Target: DUF732 domain-containing protein, from *Mycolicibacterium anyangense*: MAVGLMLGFRAAPAEAVEAWECDIMMPAADRIETALNMVSPNGTPFYVAGQLRNALSPLYGLTAPTSVDLRIRSVLVAADIDNSDPYRPASPEQLATDLATARQDLAAVRADCAP

Starting design, an antibody Fv with heavy-chain and light-chain variable domains: VH: QVQLVQSGAEVKKPGSSVKVSCKASGYTYKYYEIHWVRQAPGQGLEWIGYIVINLGFAEYNQKFKDKATITADESTNTAYMELSSLRSEDTAVYYCARFPGLDDYWGQGTLVTVSS VL: DIQMTQSPSTLSASVGDRVTITCSASSSVGNIHWYQQKPGKAPKLLIYTTSRLQSGVPARFSGSGSGTEFTLTISSLQPDDFATYYCHQFMGPTSTFGQGTKVEVK

A model of the two together, with the target as the first chain:
Amino acid sequence: MAVGLMLGFRAAPAEAVEAWECDIMMPAADRIETALNMVSPNGTPFYVAGQLRNALSPLYGLTAPTSVDLRIRSVLVAADIDNSDPYRPASPEQLATDLATARQDLAAVRADCAP
Amino acid sequence: QVQLVQSGAEVKKPGSSVKVSCKASGYTYKYYEIHWVRQAPGQGLEWIGYIVINLGFAEYNQKFKDKATITADESTNTAYMELSSLRSEDTAVYYCARFPGLDDYWGQGTLVTVSS
Amino acid sequence: DIQMTQSPSTLSASVGDRVTITCSASSSVGNIHWYQQKPGKAPKLLIYTTSRLQSGVPARFSGSGSGTEFTLTISSLQPDDFATYYCHQFMGPTSTFGQGTKVEVK
């Protein structure tokens, strides 16, 4: 047939994050960022952990690797704030590391969903 | 392909403990989250908790925090759940599962029977 | 913890019927998932993120809802659809299943 006449034929792009996932990921990322910005070296109010858990909740059930990464690190930051993991005691160093990683994961989500 | 293979059935007496294993293979994600769910005979599903194997981070359903201890061995990519102070009400099939999103995989289930 | 309450607990239906199962959360949740389970088998994911069909799930299944109220619909029940259905929320730190809805032959 005329298929061989199509000079522009290319393999479809792989691994693009679908628009419906980005419609969930981007508002969640904005709320997560707001909560992360309330983390302070001078002491973080305990309610920030709850706000962070609420902000990340829409990411459950998503499979884009960057959304999974952001969710997991955000949960670790929340656990560092309220010291809720008996196997991973909170410390200022742990919180600083997890916060930095969460911000990297946030940037990766935004990059995946950039126009 | 992700696979979750659980340890075999156990028969236990009241007051004892049991440790169920869940070996994961085909893991391709940065973090591997394993959930534990139980189902008593003729009953619904109850979520127990989860662990991220490569972080050792676990969270529990409040109902089970004094009953279950979830651990992992990253070197064997295996999650464990230990149930303590067993009672007849703990008789159930215990599943390990991977939930997050499109790749929903369940282990074959482990029957734990608690009888005098 | 967020409680998930399904209605009805048991539903008798015939092939071809439209089946509706509801799930109510005790407080607002982001998304829920729906599972089908047949006797002696592990649960199988049908719907994820409230309304998305899992690969291989027939188009007669649909999900909808938001906040505290969610619905699973089977537009025309088939013989393979007689099973127990569970709604599931996974919002950290806890995850909750509804108590289940058994769909059985009328």

Every structure and every verdict on binding below comes from computational prediction; nothing here has been measured.

## Round 1: heavy-chain L102R and light-chain M91N

Is the variant with heavy-chain L102R and light-chain M91N predicted to be a stronger or weaker binder than the working design, here the starting one? Stronger, by prediction, and it becomes the new working design.

Residues are numbered sequentially along each chain. Heavy-chain 102 sits in CDR-H3, where the leucine only grazes target T63. The arginine forms modelled salt bridges with target E18 and E21. Light-chain 91, in CDR-L3, stays lightly in touch with target S57 and Y60 as either residue. Elsewhere, heavy-chain K30 gains a salt bridge with target D105, and heavy-chain V52 now rests against I72. A positive charge facing two acids probably suits this spot better than leucine, though the mutations were tested together.

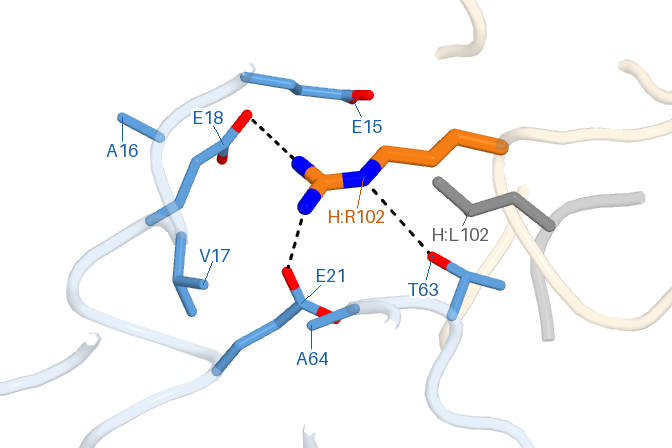
Close-up of heavy-chain L102R, with the old side chain in gray, the new one in orange, and target residues including E18, E21 and T63 in blue. In every panel, a dashed line is a polar contact in that particular model; the text counts only contacts that most of the models share.

## Round 2: heavy-chain Y50K and light-chain Y48D

Could you give me your best estimate of whether heavy-chain Y50K plus light-chain Y48D strengthens, weakens or preserves binding to the target? It weakens binding, by this computed estimate, so the working design stays.

Heavy-chain Y50, in CDR-H2, lightly touches target R71; lysine places a second positive charge near that arginine. Light-chain Y48, a framework residue, lies against target W20, while aspartate turns to T63, with a hydrogen bond and close packing. The whole pose shifts. Heavy-chain R102 loses its salt bridge with E18, and light-chain R52 loses its contact with W20. Repulsion between K50 and R71 may contribute, but the pair can't be separated.

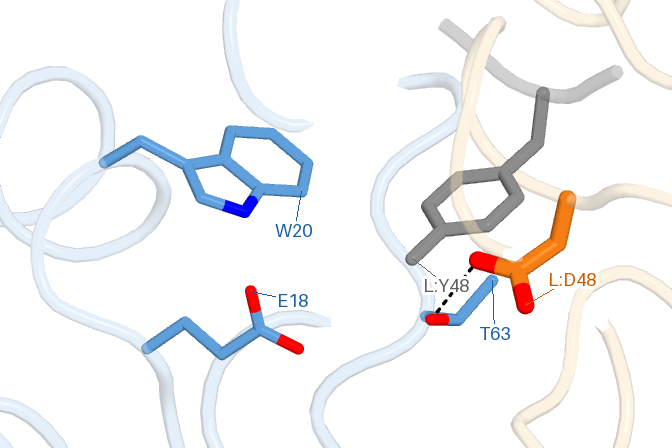
Close-up of light-chain Y48D, with target residues E18, W20 and T63.

## Round 3: light-chain R52W and light-chain G92I

Should I prioritize light-chain R52W with light-chain G92I when choosing which binders to make? No, deprioritize it; predicted binding falls, and the working design is unchanged.

Light-chain 52, in CDR-L2, lies against target W20 as arginine and still does as tryptophan. Light-chain 92, in CDR-L3, makes only slight contact with target Y60 as glycine or isoleucine. The visible loss is elsewhere: heavy-chain R102 no longer forms its salt bridge with target E21. Losing that charge pairing may account for part of the drop, but the contacts at the mutated positions themselves explain little.

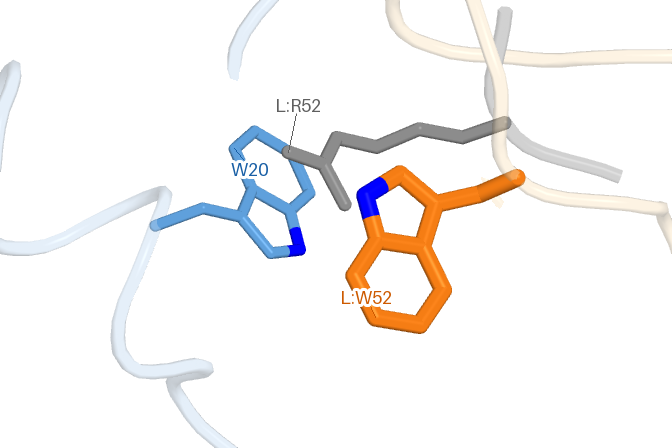
Close-up of light-chain R52W, with target residue W20.

## Round 4: heavy-chain Y31F and heavy-chain F57Y

Does combining heavy-chain Y31F with heavy-chain F57Y bring about stronger binding than that of the working design? No; predicted binding about matches it, and the working design is kept.

Heavy-chain Y31, in CDR-H1, packs against target D69 and I72 and hydrogen-bonds to R73. Phenylalanine lacks the hydroxyl, and the model retains only the packing against D69. Heavy-chain 57, in CDR-H2, sits against target V75 and L76 as either aromatic residue. Keeping a ring at both positions may be why the prediction holds level, despite the lost hydrogen bond.

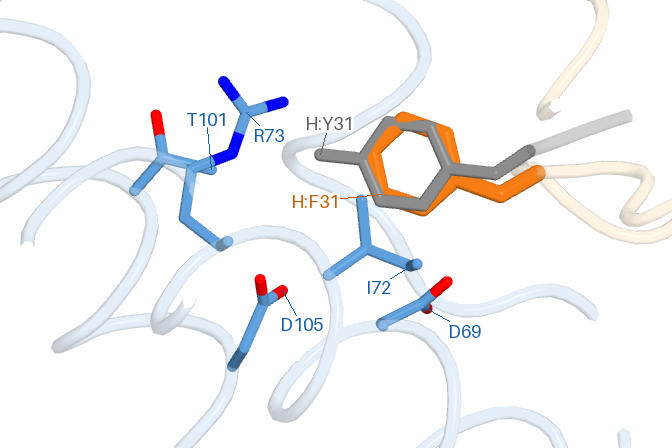
Close-up of heavy-chain Y31F, with target residues including D69, I72 and R73.

## Round 5: heavy-chain E59Y and light-chain Y48W

Relative to the working design, is the variant with heavy-chain E59Y and light-chain Y48W a tighter or a looser binder of the target? Looser, according to the prediction, so it is not carried forward.

Heavy-chain E59, in CDR-H2, only brushes target V75 at this stage, and the tyrosine has no steady contact at all. Light-chain W48 keeps the framework tyrosine's packing against target W20 and adds T63. On paper, little is lost and something is gained. The contacts therefore don't explain the weaker result, and neither mutation can be singled out.

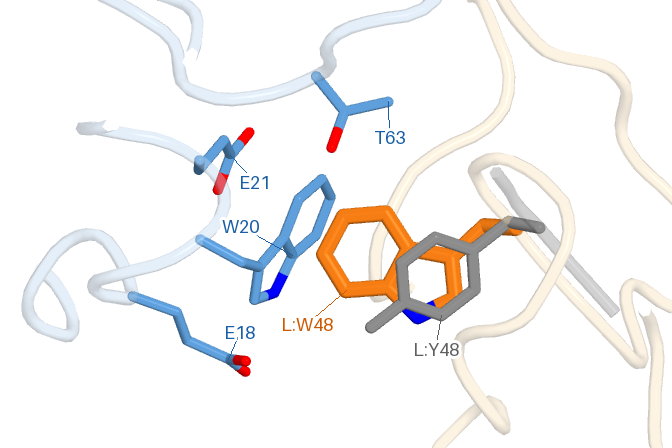
Close-up of light-chain Y48W, with target residues including W20 and T63.

## Round 6: light-chain I32V and light-chain P93S

Is the variant with light-chain I32V and light-chain P93S predicted to be a stronger or weaker binder than the working design? Stronger, by prediction, and it becomes the new working design.

Light-chain 32, in CDR-L1, has no steady target contact before or after. Light-chain P93, in CDR-L3, packs against target Y60; serine gives that up and only skims R53. The pose shifts, however, and heavy-chain E59 now forms a salt bridge with target R53 and a hydrogen bond with S84, while heavy-chain F57 reaches A79. Heavy-chain K30 loses its contacts with D69 and D105. The new pairing of opposite charges at E59 and R53 may help outweigh those losses.

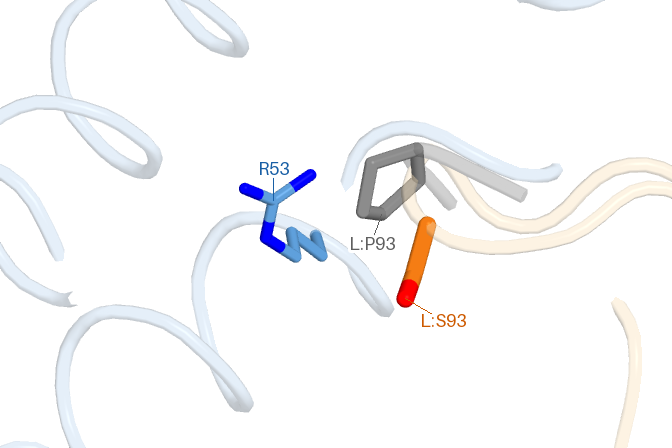
Close-up of light-chain P93S, with the old binder laid onto the new pose, and target residue R53.

## Round 7: heavy-chain E59M and light-chain R52L

Could you give me your best estimate of whether heavy-chain E59M plus light-chain R52L strengthens, weakens or preserves binding to the target? It weakens binding by a large margin, on this computed estimate, and the working design stands.

Heavy-chain E59 now holds target R53 and S84. Methionine has neither interaction and rests against D85 instead. Light-chain L52 leaves W20 and touches I24 only slightly. Heavy-chain Y31 also loses its hydrogen bond to R73, and heavy-chain F57 and F99 lose their packing against A79 and Y60 respectively. An uncharged methionine can't replace glutamate's salt bridge, which probably matters here, but R52L may share the blame.

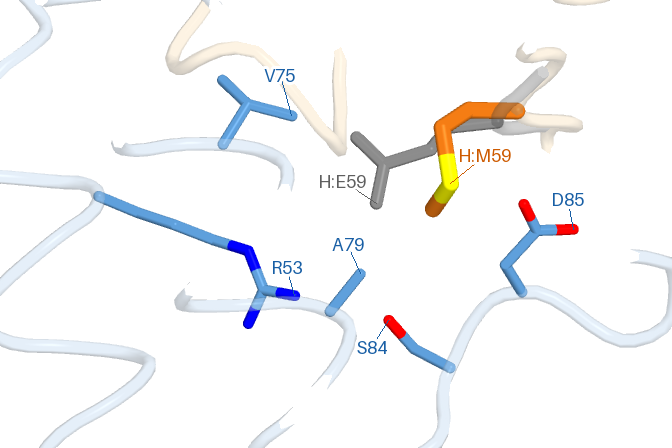
Close-up of heavy-chain E59M, with target residues including R53, S84 and D85.

## Round 8: heavy-chain Y31M and heavy-chain A58W

Should I prioritize heavy-chain Y31M with heavy-chain A58W when choosing which binders to make? No, deprioritize it; predicted binding falls sharply, and the working design remains.

In CDR-H1, heavy-chain Y31 contacts target D69, I72 and R73, and methionine holds none of them steadily. In CDR-H2, heavy-chain 58 lies against target Y87 both as alanine and as tryptophan. The pose shifts, costing heavy-chain Y29 its contact with V68 and heavy-chain F57 its contacts with A79 and D85. Exchanging a small alanine for a bulky tryptophan may help push the pose aside, though the loss can't be assigned to either mutation.

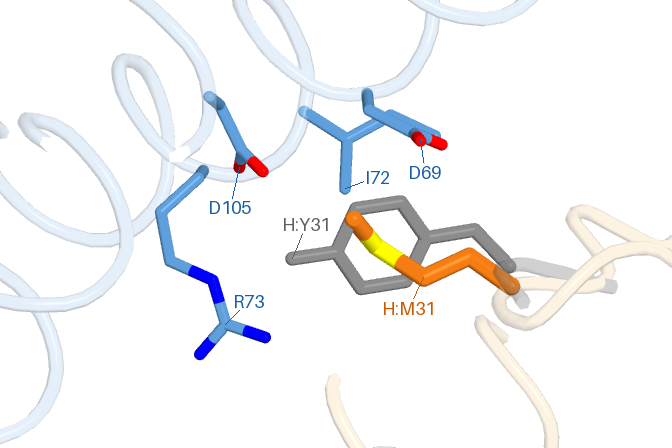
Close-up of heavy-chain Y31M, with the old binder laid onto the new pose, and target residues including D69, I72 and R73.

## Round 9: heavy-chain Y29I and light-chain G30S

Does combining heavy-chain Y29I with light-chain G30S bring about stronger binding than that of the working design? No, predicted binding weakens greatly, and the variant is set aside.

Heavy-chain Y29, in CDR-H1, packs against target P65 and V68; isoleucine makes no steady contact. Light-chain G30, in CDR-L1, hydrogen-bonds to target S57 through its backbone. The serine keeps a hydrogen bond to S57 and adds packing against P58. Other contacts disappear: heavy-chain F99 with Y60, light-chain N31 with the backbone of P58, and light-chain Y48 with W20. These scattered losses fit the weaker prediction, but don't show which mutation causes them.

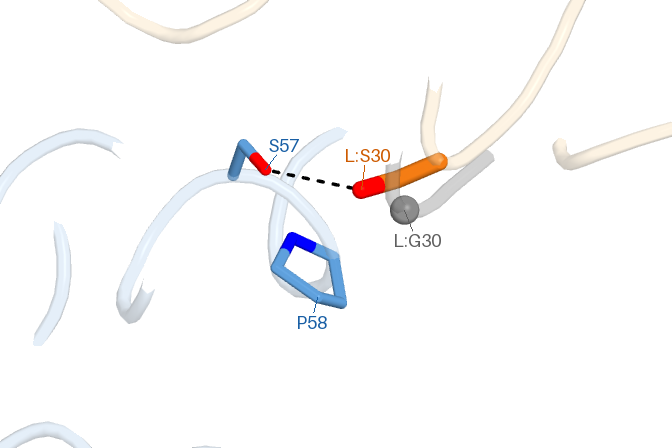
Close-up of light-chain G30S, with target residues S57 and P58.

## Round 10: light-chain Y48H and light-chain G92D

Relative to the working design, is the variant with light-chain Y48H and light-chain G92D a tighter or a looser binder of the target? Looser, by prediction, so the working design carries on.

Histidine at light-chain 48 still lies against target W20. At light-chain 92, glycine's backbone hydrogen bond to target R53 gives way to packing by aspartate against the same residue. Light-chain N91 and S93 gain hydrogen bonds to S57 and Y60, and heavy-chain K30 regains D69. Against that, heavy-chain Y29 loses P65 and V68, and heavy-chain E59 loses its hydrogen bond to S84. The heavy-chain losses may outweigh the gains, but the balance is unclear.

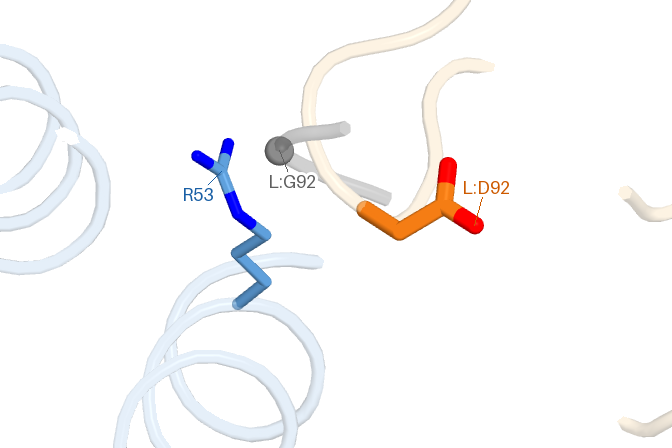
Close-up of light-chain G92D, with target residue R53.

## Round 11: heavy-chain L55D and heavy-chain F57M

Is the variant with heavy-chain L55D and heavy-chain F57M predicted to be a stronger or weaker binder than the working design? Much weaker, by prediction, and the working design is retained.

Both positions are in CDR-H2. Leucine 55 packs against target L76, and phenylalanine 57 spans V75, L76, A79 and D85. For the variant, the modelling settles on no reliable arrangement, so its new contacts can't be read. A charged aspartate is a poor match for greasy L76, which may be part of the problem, but F57M changes the same patch.

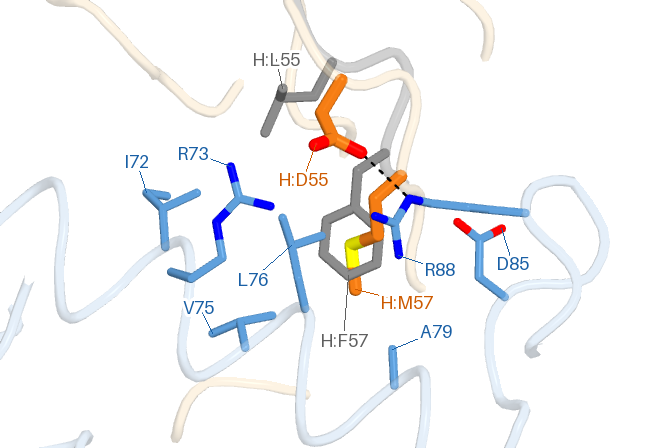
Close-up of heavy-chain F57M and L55D, with target residues including V75, L76, A79 and D85.

## Round 12: heavy-chain F99P and light-chain F90V

Could you give me your best estimate of whether heavy-chain F99P plus light-chain F90V strengthens, weakens or preserves binding to the target? It strengthens binding, by this computed estimate, and the variant becomes the new working design.

Heavy-chain F99, in CDR-H3, packs against target Y60, whereas proline merely skims R71. Light-chain 90, in CDR-L3, stays against Y60 as valine but loses its backbone hydrogen bond to target S57. Light-chain G92 gains a backbone hydrogen bond to S57, while light-chain G30 loses its own. Contacts are traded rather than clearly added, so they don't explain the improvement, and the credit belongs to the pair.

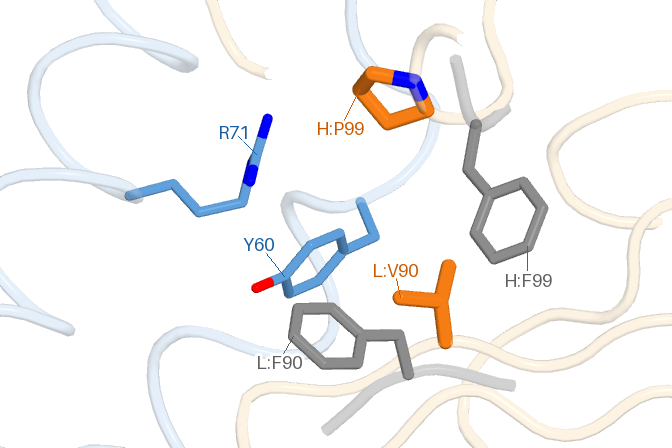
Close-up of light-chain F90V and heavy-chain F99P, with target residues Y60 and R71.

## Round 13: heavy-chain E33S and light-chain G92W

Should I prioritize heavy-chain E33S with light-chain G92W when choosing which binders to make? No, deprioritize it; predicted binding falls steeply, and the working design holds.

Heavy-chain E33, in CDR-H1, forms a salt bridge with target R71. Light-chain G92 makes backbone hydrogen bonds to target R53 and S57. The variant yields no dependable pose, so what replaces these contacts is unknown. Serine carries no charge to pair with R71, a likely weakness, but the large tryptophan in place of glycine could be just as damaging.

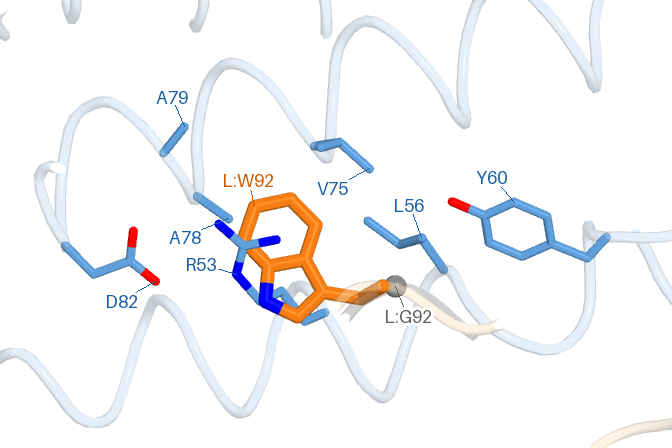
Close-up of light-chain G92W, with the variant laid onto the earlier design's pose, and target residues including R53, L56 and Y60.

## Round 14: heavy-chain R102A and light-chain S93P

Does combining heavy-chain R102A with light-chain S93P bring about stronger binding than that of the working design? No, predicted binding weakens, and the working design stays in place.

Heavy-chain R102 bridges to target E18 and packs against T63. Alanine leaves only faint contact with G61 and T63. Light-chain P93 packs against R53, which serine merely skims. Several neighbors also let go: heavy-chain Y29 from the backbone of T63, light-chain T49 from W20, and light-chain G92 from R53. Alanine can't form the salt bridge to E18, a plausible part of the loss.

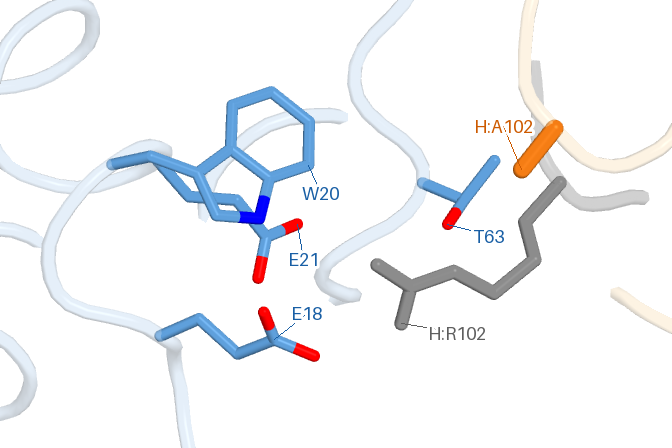
Close-up of heavy-chain R102A, with target residues including E18 and T63.

## Round 15: heavy-chain L55I and heavy-chain F57Y

Relative to the working design, is the variant with heavy-chain L55I and heavy-chain F57Y a tighter or a looser binder of the target? Looser, by prediction, so nothing is carried forward.

At the mutated positions in CDR-H2, little looks wrong. Isoleucine 55 packs against target L76, where leucine has only light contact, and tyrosine 57 keeps phenylalanine's contacts with V75, L76, A79 and D85. Heavy-chain V52 even gains I72. The losses are at target T63, where heavy-chain Y29 and R102 no longer pack. Those may matter, but the contacts give no firm explanation.

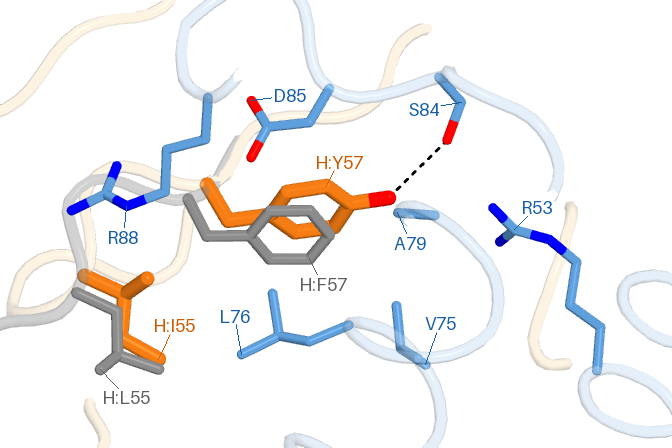
Close-up of heavy-chain F57Y and L55I, with target residues including V75, L76, A79 and D85.

## Round 16: heavy-chain E33D and light-chain V90F

Is the variant with heavy-chain E33D and light-chain V90F predicted to be a stronger or weaker binder than the working design? Neither; it is predicted to be about on par, and the working design is kept.

Aspartate at heavy-chain 33 retains the salt bridge with target R71, and phenylalanine at light-chain 90 still packs against Y60. Heavy-chain H35 and P99 gain contact with Y60, and V52 with I72. In exchange, heavy-chain Y29 loses T63 and light-chain T49 loses W20. Aspartate carries the same negative charge as glutamate, which may be why this swap is tolerated.

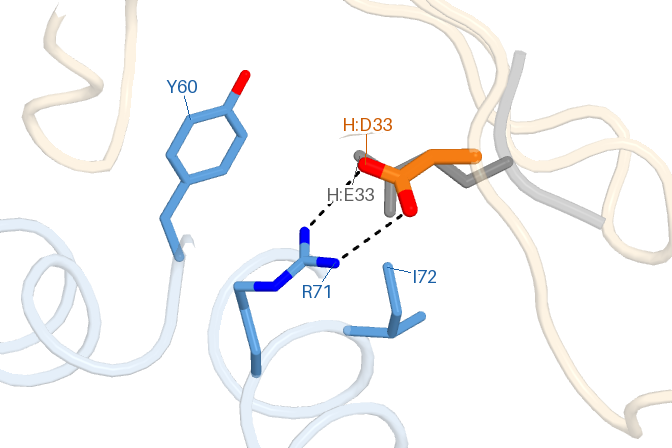
Close-up of heavy-chain E33D, with target residues Y60, R71 and I72.

## Round 17: heavy-chain Y29Q and light-chain R52Y

Could you give me your best estimate of whether heavy-chain Y29Q plus light-chain R52Y strengthens, weakens or preserves binding to the target? It about preserves binding, by this computed estimate, and the working design doesn't change.

Heavy-chain Y29 hydrogen-bonds to the backbone of target T63 and packs against T63 and P65; glutamine has only a light touch on T63. Light-chain Y52 keeps arginine's place against W20, while light-chain T49 loses G61. An aromatic tyrosine can stack or pack well against tryptophan, which may help offset the thinner contact at position 29.

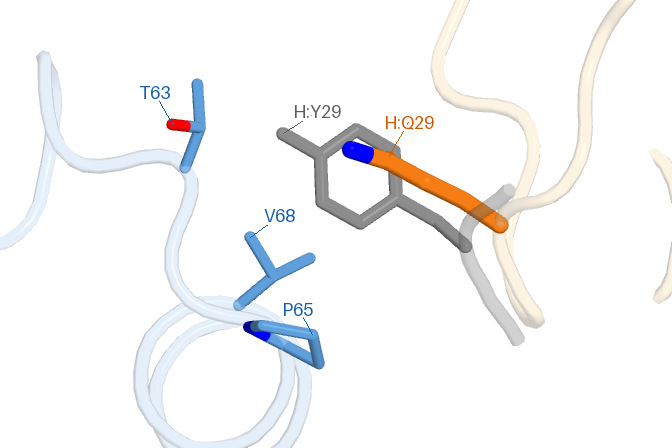
Close-up of heavy-chain Y29Q, with target residues T63, P65 and V68.

## Where does the design end up?

The overall best is the working design from round 12, predicted to bind far better than the start. It carries heavy-chain F99P and L102R, and light-chain I32V, F90V, M91N and P93S.

Final design: VH: QVQLVQSGAEVKKPGSSVKVSCKASGYTYKYYEIHWVRQAPGQGLEWIGYIVINLGFAEYNQKFKDKATITADESTNTAYMELSSLRSEDTAVYYCARPPGRDDYWGQGTLVTVSS VL: DIQMTQSPSTLSASVGDRVTITCSASSSVGNVHWYQQKPGKAPKLLIYTTSRLQSGVPARFSGSGSGTEFTLTISSLQPDDFATYYCHQVNGSTSTFGQGTKVEVK

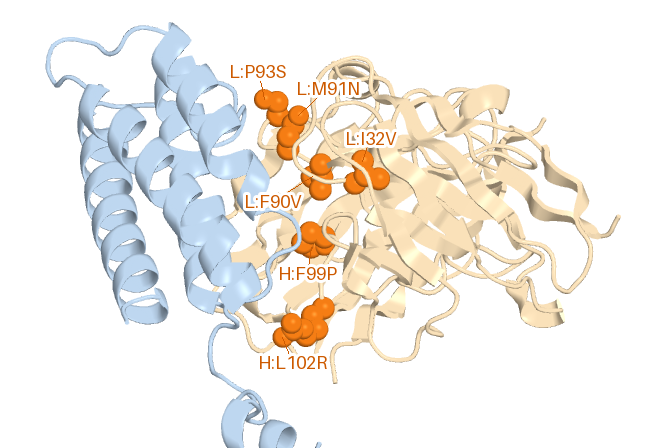
The whole final complex, with the target in pale blue, the binder in pale orange, and the side chains that differ from the start as orange spheres.

## What does this target want from a binder?

Which charges do the predictions favor? They favor an acid at heavy-chain 33 facing target R71: aspartate holds level, while serine appears in a sharp loss alongside G92W. They favor glutamate at heavy-chain 59 once it reaches R53 and S84, and arginine at heavy-chain 102 near E18. Both remain tentative, because every test there was paired.

Where do rings and greasy side chains belong? Heavy-chain 57 favors an aromatic residue against V75, L76 and A79, though tyrosine there was level in one pair and weaker in another. Heavy-chain 31 accepts phenylalanine, while methionine came with a large loss. Light-chain 48 is best left as tyrosine beside W20, since aspartate, tryptophan and histidine all sat in weaker pairs. Light-chain 52 tolerates arginine or tyrosine against W20. Light-chain 90 can be valine or phenylalanine beside Y60.

What is best avoided? The predictions advise against aspartate at heavy-chain 55, lysine at heavy-chain 50 near R71, and replacements for glycine at light-chain 92, where isoleucine, aspartate and tryptophan all came in losing pairs. Serine looks preferable to proline at light-chain 93. Heavy-chain 29 is less settled: glutamine held level, but isoleucine accompanied a steep fall. Testing these mutations singly would show which of them truly matter.